# Tuning a minibinder against an ASCH domain protein

The starting design was an 89-residue helical minibinder, set against an ASCH domain-containing protein from the Bacteroidota/Chlorobiota group. Every structure and outcome here was computed, so a score is a model's prediction of binding, not a measurement.

Target sequence: METLDFETNWNGGKLNMDCFTTFRLHNPKKYAVGNSLIISLKGTPIKEAIIMQIKKVKLSEVNEFMAHIDTGYNREEFAKIVKKMYKNIENIENQDFDFMLLKTTRKIPTLFEKD

Starting binder: NKKKIKEIFKIYVKLQEALRKGDEKKIKKAFKKLAKKVKKDNPDNKELVKKVNKAVKQAGFNLEKGAILLLQVVAELLAKAYFKKELKQ

Two binder helices made most of the contacts. Helix 1 lay along the target helix bearing E64, F65 and H68, with polar side chains reaching the target's N11 and G72. Helix 4 ran from the target's G12 past M17 and C19, ending with two aromatic residues against a patch around K55, M66, F99 and L101.

Each candidate added one or two binder mutations to the best design so far and was compared with it.

## 1. Y82->W

The binder's Y82, late in helix 4, rested on the target's K55, F65, M66 and F99. With tryptophan there, the candidate scored level with the starting design and was set aside. The larger ring kept all four partners, so the site apparently had room for it without rewarding the extra bulk.

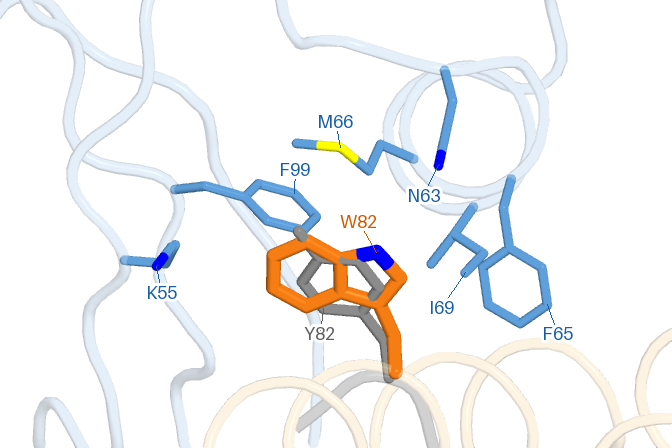
Y82->W near the target's K55, F65, M66 and F99, with the old side chain gray, the new one orange and target residues blue. Dashes in these pictures mark polar contacts in a single prediction; only those that persist from model to model count as bonds in the text.

## 2. A75->T

A75, on helix 4, only grazed the target's N11. The threonine candidate scored above the starting design and became the best so far. T75 hydrogen-bonded to N11 and packed against the target's M17 and I69, while the binder's E76 let go of M17. Threonine carries both a hydroxyl and a methyl group, which probably suited this partly polar, partly greasy spot.

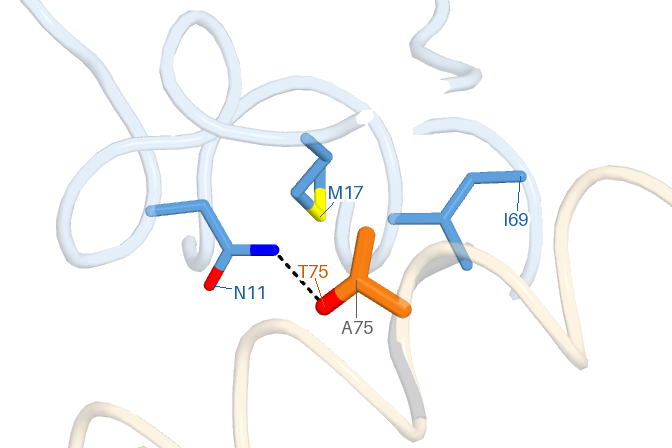
A75->T with the target's N11, M17 and I69.

## 3. D44->G

D44 sat in a binder loop with no lasting contact to the target. Glycine left the score essentially unchanged and was not kept. It made no contact either, as expected away from the interface.

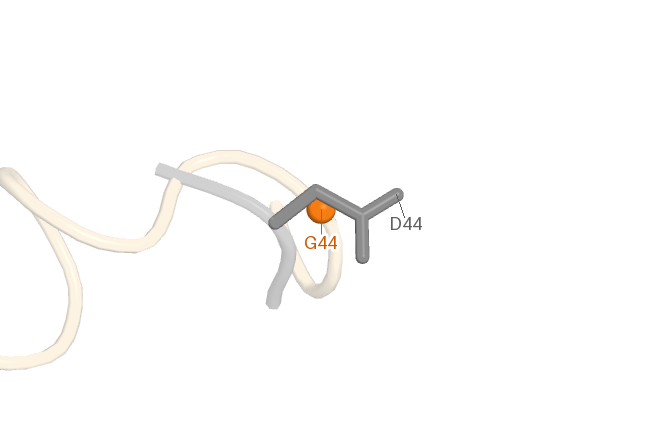
D44->G, with no target residue near enough to draw.

## 4. F9->L and E76->M

On helix 1, F9 lay against the target's E64, F65 and H68. On helix 4, E76 touched the target's C19 and hydrogen-bonded to its backbone, despite the like charge of nearby D18. This candidate scored far below the best design so far.

L9 no longer reached H68. M76 touched C19 and L101 but lost the hydrogen bond, and the binder's Q72, K80 and Y82 each lost a contact too. Either mutation could have been responsible.

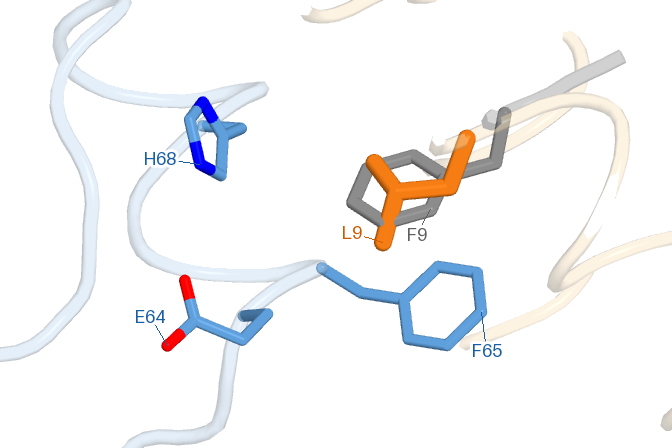
F9->L with the target's E64, F65 and H68.

## 5. I5->V and Y82->F

I5, early in helix 1, leaned on the target's F65, and Y82 occupied its patch of K55, F65, M66 and F99. The pair scored about even with the best design so far, which stayed in place. Both smaller residues kept their partners, suggesting that the tyrosine hydroxyl contributed little.

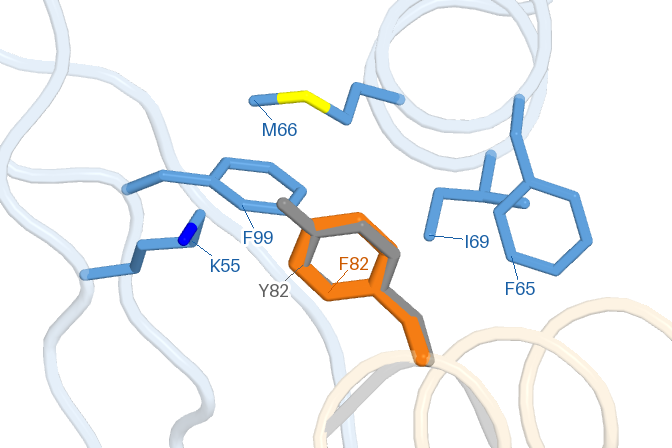
Y82->F with the target's K55, F65, M66, I69 and F99.

## 6. T75->A and Y82->E

The binder's T75 bonded to the target's N11 and touched M17 and I69, while Y82 covered K55, F65, M66 and F99. The score fell far below that of the best design so far.

A75 retained only M17. E82 formed a salt bridge with the target's K55 and a hydrogen bond to N63, but lost F65 and F99. Undoing the threonine probably cost something, and burying a charge in a mostly hydrophobic patch may have added to it.

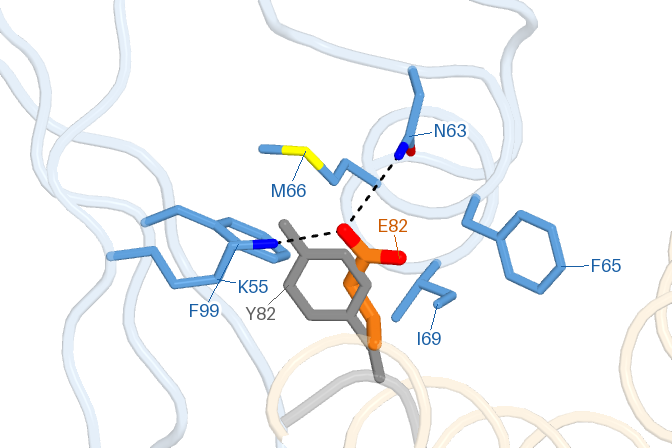
Y82->E among the target's K55, N63, F65, M66, I69 and F99.

## 7. F9->Y and L78->F

F9 contacted the target's E64, F65 and H68, and L78, on helix 4, sat against F65 and I69. Together the mutations scored far below the best design so far.

Both new residues kept their partners, and the only loss was the packing of the binder's Y12 on the target's H68. Two larger side chains may have crowded the area around F65, but the contacts do not explain so large a drop.

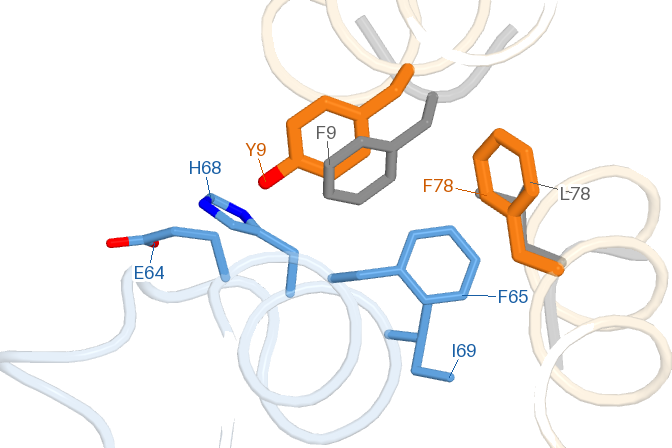
F9->Y and L78->F with the target's E64, F65, H68 and I69.

## 8. K80->F and K85->G

K80, on helix 4, touched the target's C19, while K85, in the loop beyond, had no steady partner. This candidate scored above the best design so far and replaced it, carrying both mutations forward.

F80 reached the target's L101 as well as C19, and G85 stayed out of contact. The binder's F83 picked up K55, while L78 left F65. A ring covering two nonpolar side chains is a plausible explanation, though glycine's flexibility may also have helped, and neither mutation was tested alone.

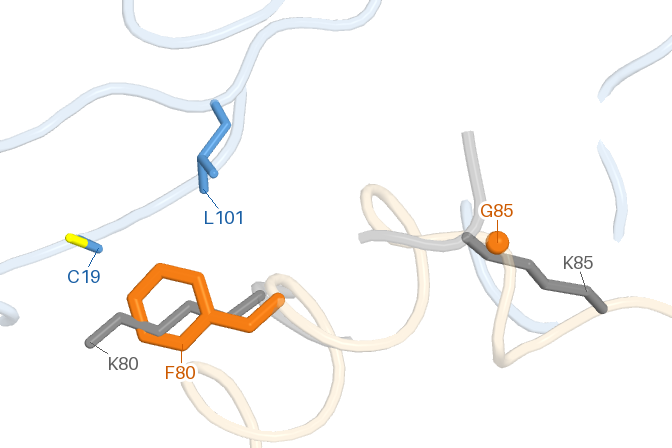
K80->F and K85->G, with the target's C19 and L101.

## 9. A79->F and L87->E

A79, on helix 4, brushed the target's T21, I69 and L101, and L87, in the binder's tail, now rested on F65. The result scored below the best design so far.

F79 spread across the target's M17, C19, F20, T21 and L101, and E87 moved to Q53. However, the binder's T75 lost I69, and Y12 lost its bond to the H68 backbone. The ring may have wedged the helix out of position, or the tail may have missed its hydrophobic contact.

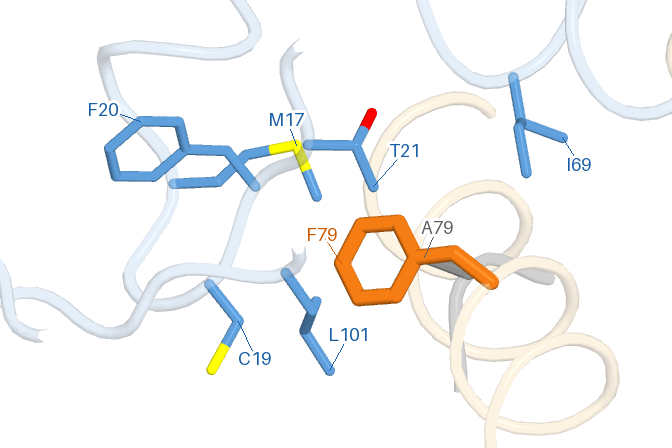
A79->F among the target's M17, C19, F20, T21, I69 and L101.

## 10. R20->L

R20, on helix 1, hydrogen-bonded to the backbone of the target's G72 and lay against Y73. Leucine made no real difference to the score and was not adopted. It kept Y73 and gave up the hydrogen bond, which therefore seemed dispensable.

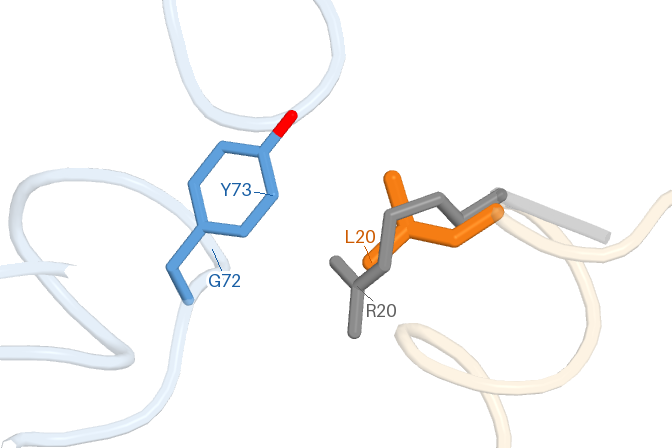
R20->L beside the target's G72 and Y73.

## 11. Y82->W

Tryptophan returned, now alongside T75, F80 and G85, replacing a tyrosine that still touched the target's K55, F65, M66 and F99. It tied with the best design so far and was left out. W82 lost F65 and the binder's F83 lost K55, both apparently minor contacts.

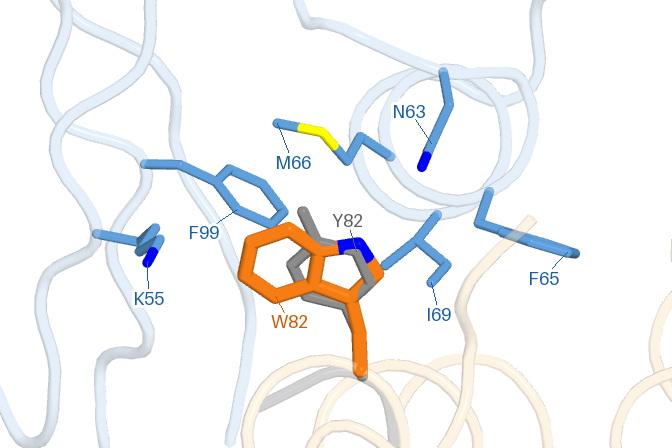
Y82->W with the target's K55, F65, M66 and F99.

## 12. R20->H

Histidine replaced the binder arginine that held the target's G72 backbone and Y73. The score barely moved, and arginine stayed. H20 reproduced both contacts, so a strong positive charge seemed unnecessary here.

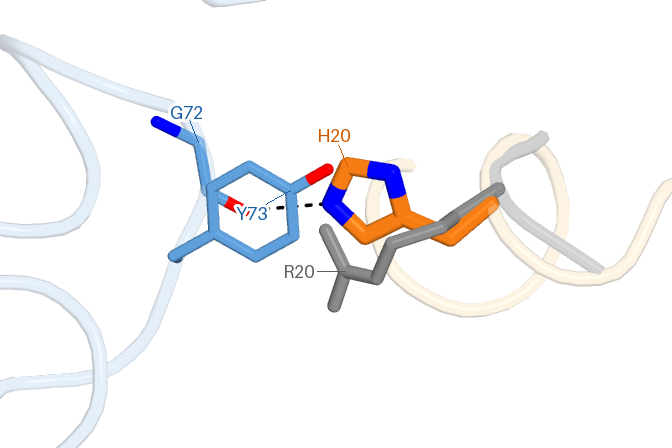
R20->H beside the target's G72 and Y73.

## 13. Q72->I

Q72, on helix 4, hydrogen-bonded to the backbone of the target's G12 and touched M17. Isoleucine scored below the best design so far. It kept M17 but could not form the bond. A branched, nonpolar side chain was probably a poor match for the exposed backbone of this glycine-rich loop.

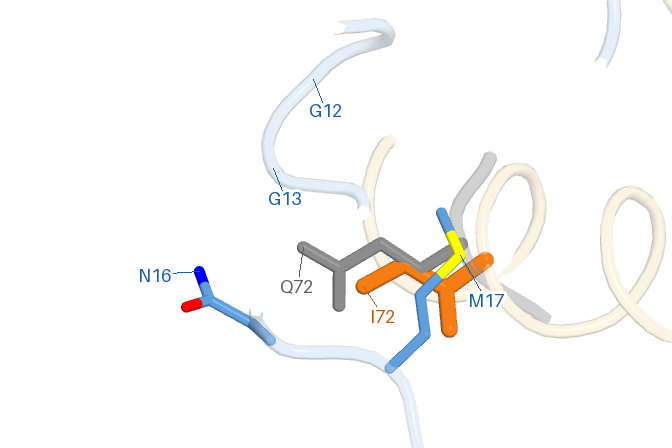
Q72->I near the target's G12, G13, N16 and M17.

## 14. E76->M and F80->L

The binder's E76 touched the target's C19 and bonded to its backbone, while F80 covered C19 and L101. This pair came in below the best design so far.

M76 packed on M17 and C19 without the bond, and L80 only skimmed L101. The binder's Y12 also lost its bond to the target's H68 backbone. Both mutations weakened the hold near C19, so their effects could not be separated.

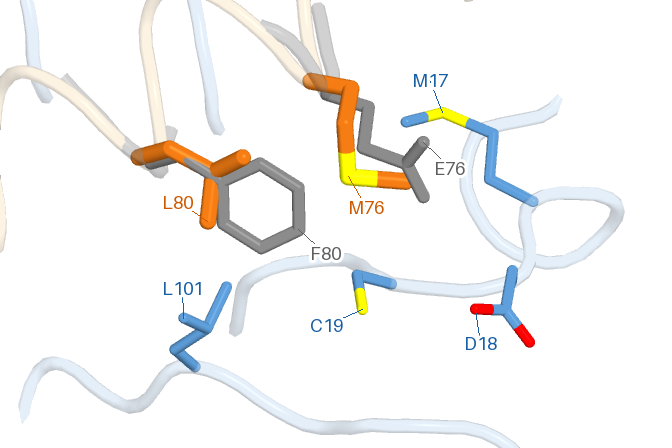
E76->M and F80->L with the target's M17, D18, C19 and L101.

## 15. L78->I

By now the binder's L78 touched only the target's I69. Its isomer scored on a par with the best design so far and was not retained.

I78 reached F65 too, and the binder's Q16 and E76 gained packing, while Y12 and Q72 lost their bonds to the target's backbone. These changes may have cancelled out, and they suggest that neither bond was essential by itself.

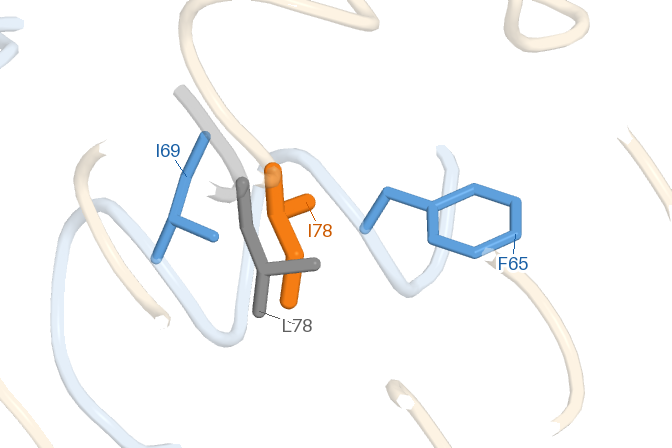
L78->I with the target's F65 and I69.

## 16. Y12->P and L87->I

Y12, in the middle of helix 1, hydrogen-bonded to the target's N11 and the H68 backbone, and packed against H68. The binder's L87 touched F65. The candidate landed far below the best design so far.

I87 kept F65, but P12 made no lasting contact. Proline also disrupts helices, making it the likelier cause, although it was not tested alone.

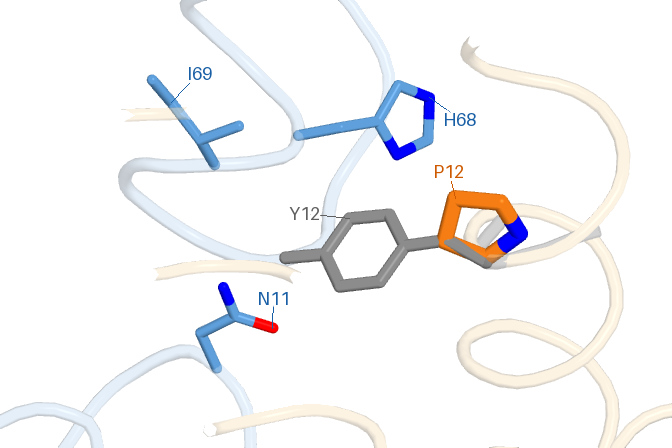
Y12->P near the target's N11, H68 and I69.

## 17. E76->F and A79->F

The binder's E76 held the target's C19 and its backbone, and A79 lightly touched T21, I69 and L101. With two phenylalanines, the design scored far below the best so far.

F76 kept C19 without the hydrogen bond, while F79 contacted C19, F20, T21, I69 and L101. The binder's Y12 lost its hold on H68, and Q72 its bond to G12. These distant losses suggest that the added bulk shifted the whole binder.

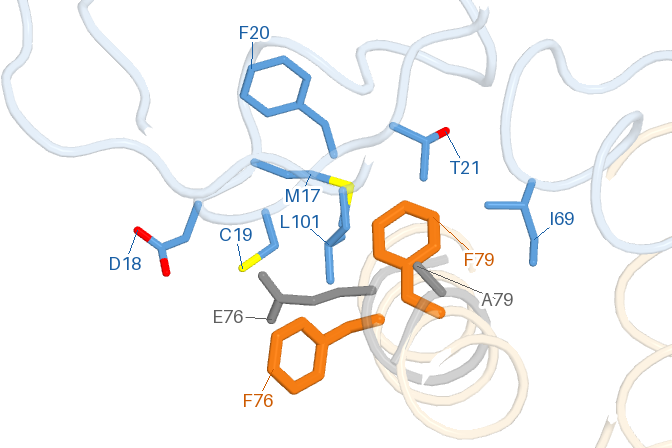
E76->F and A79->F with the target's M17, D18, C19, F20, T21, I69 and L101.

## 18. Y82->F

This time phenylalanine alone replaced the tyrosine lying on the target's K55, F65, M66 and F99. The score held steady, and tyrosine remained. F82 lost F65 and the binder's F83 lost K55, just as with tryptophan, so the three aromatics appeared interchangeable.

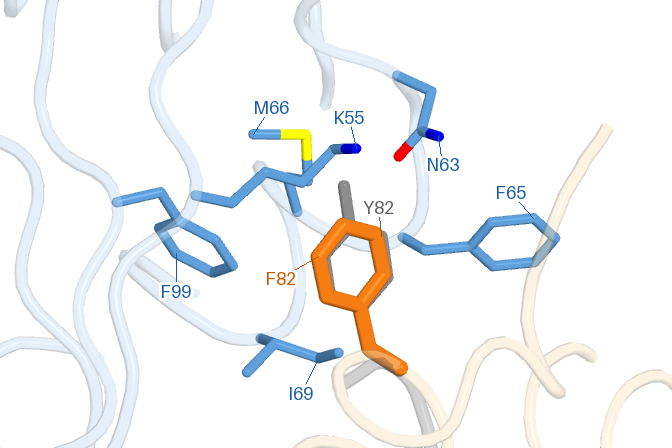
Y82->F with the target's K55, F65, M66 and F99.

## What this target wants

The best design overall was candidate 8, carrying A75->T, K80->F and K85->G. It scored far above the starting design, and its predicted interface was confident.

Final binder: NKKKIKEIFKIYVKLQEALRKGDEKKIKKAFKKLAKKVKKDNPDNKELVKKVNKAVKQAGFNLEKGAILLLQVVTELLAFAYFKGELKQ

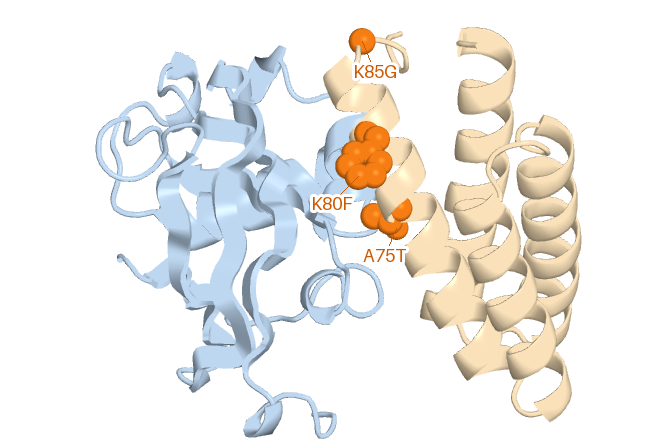
The final complex, with the target pale blue, the binder pale orange and side chains that differ from the start as orange spheres.

On binder helix 4, the predictions favor threonine at 75, bonding to the target's N11 while touching M17 and I69. This was the only gain traced to one mutation. They also favor glutamine over isoleucine at 72, an aromatic at 82, and probably phenylalanine at 80 over the target's C19 and L101. Leucine or isoleucine served at 78. The binder's F83, never mutated, covered the target's Q53, K55 and F99 to L101.

On helix 1, the predictions support keeping F9 and Y12 against the target's H68, where V13 and Q16 also sat untested. Position 20 tolerated arginine, leucine or histidine.

The changes to avoid came mostly in pairs, so each is only a suspect: phenylalanine at 78 or 79, glutamate at 82 or 87, proline at 12, and hydrophobic replacements for E76. That glutamate looked awkward beside the target's D18, yet every candidate that removed it lost the bond to the C19 backbone and was predicted to bind less well.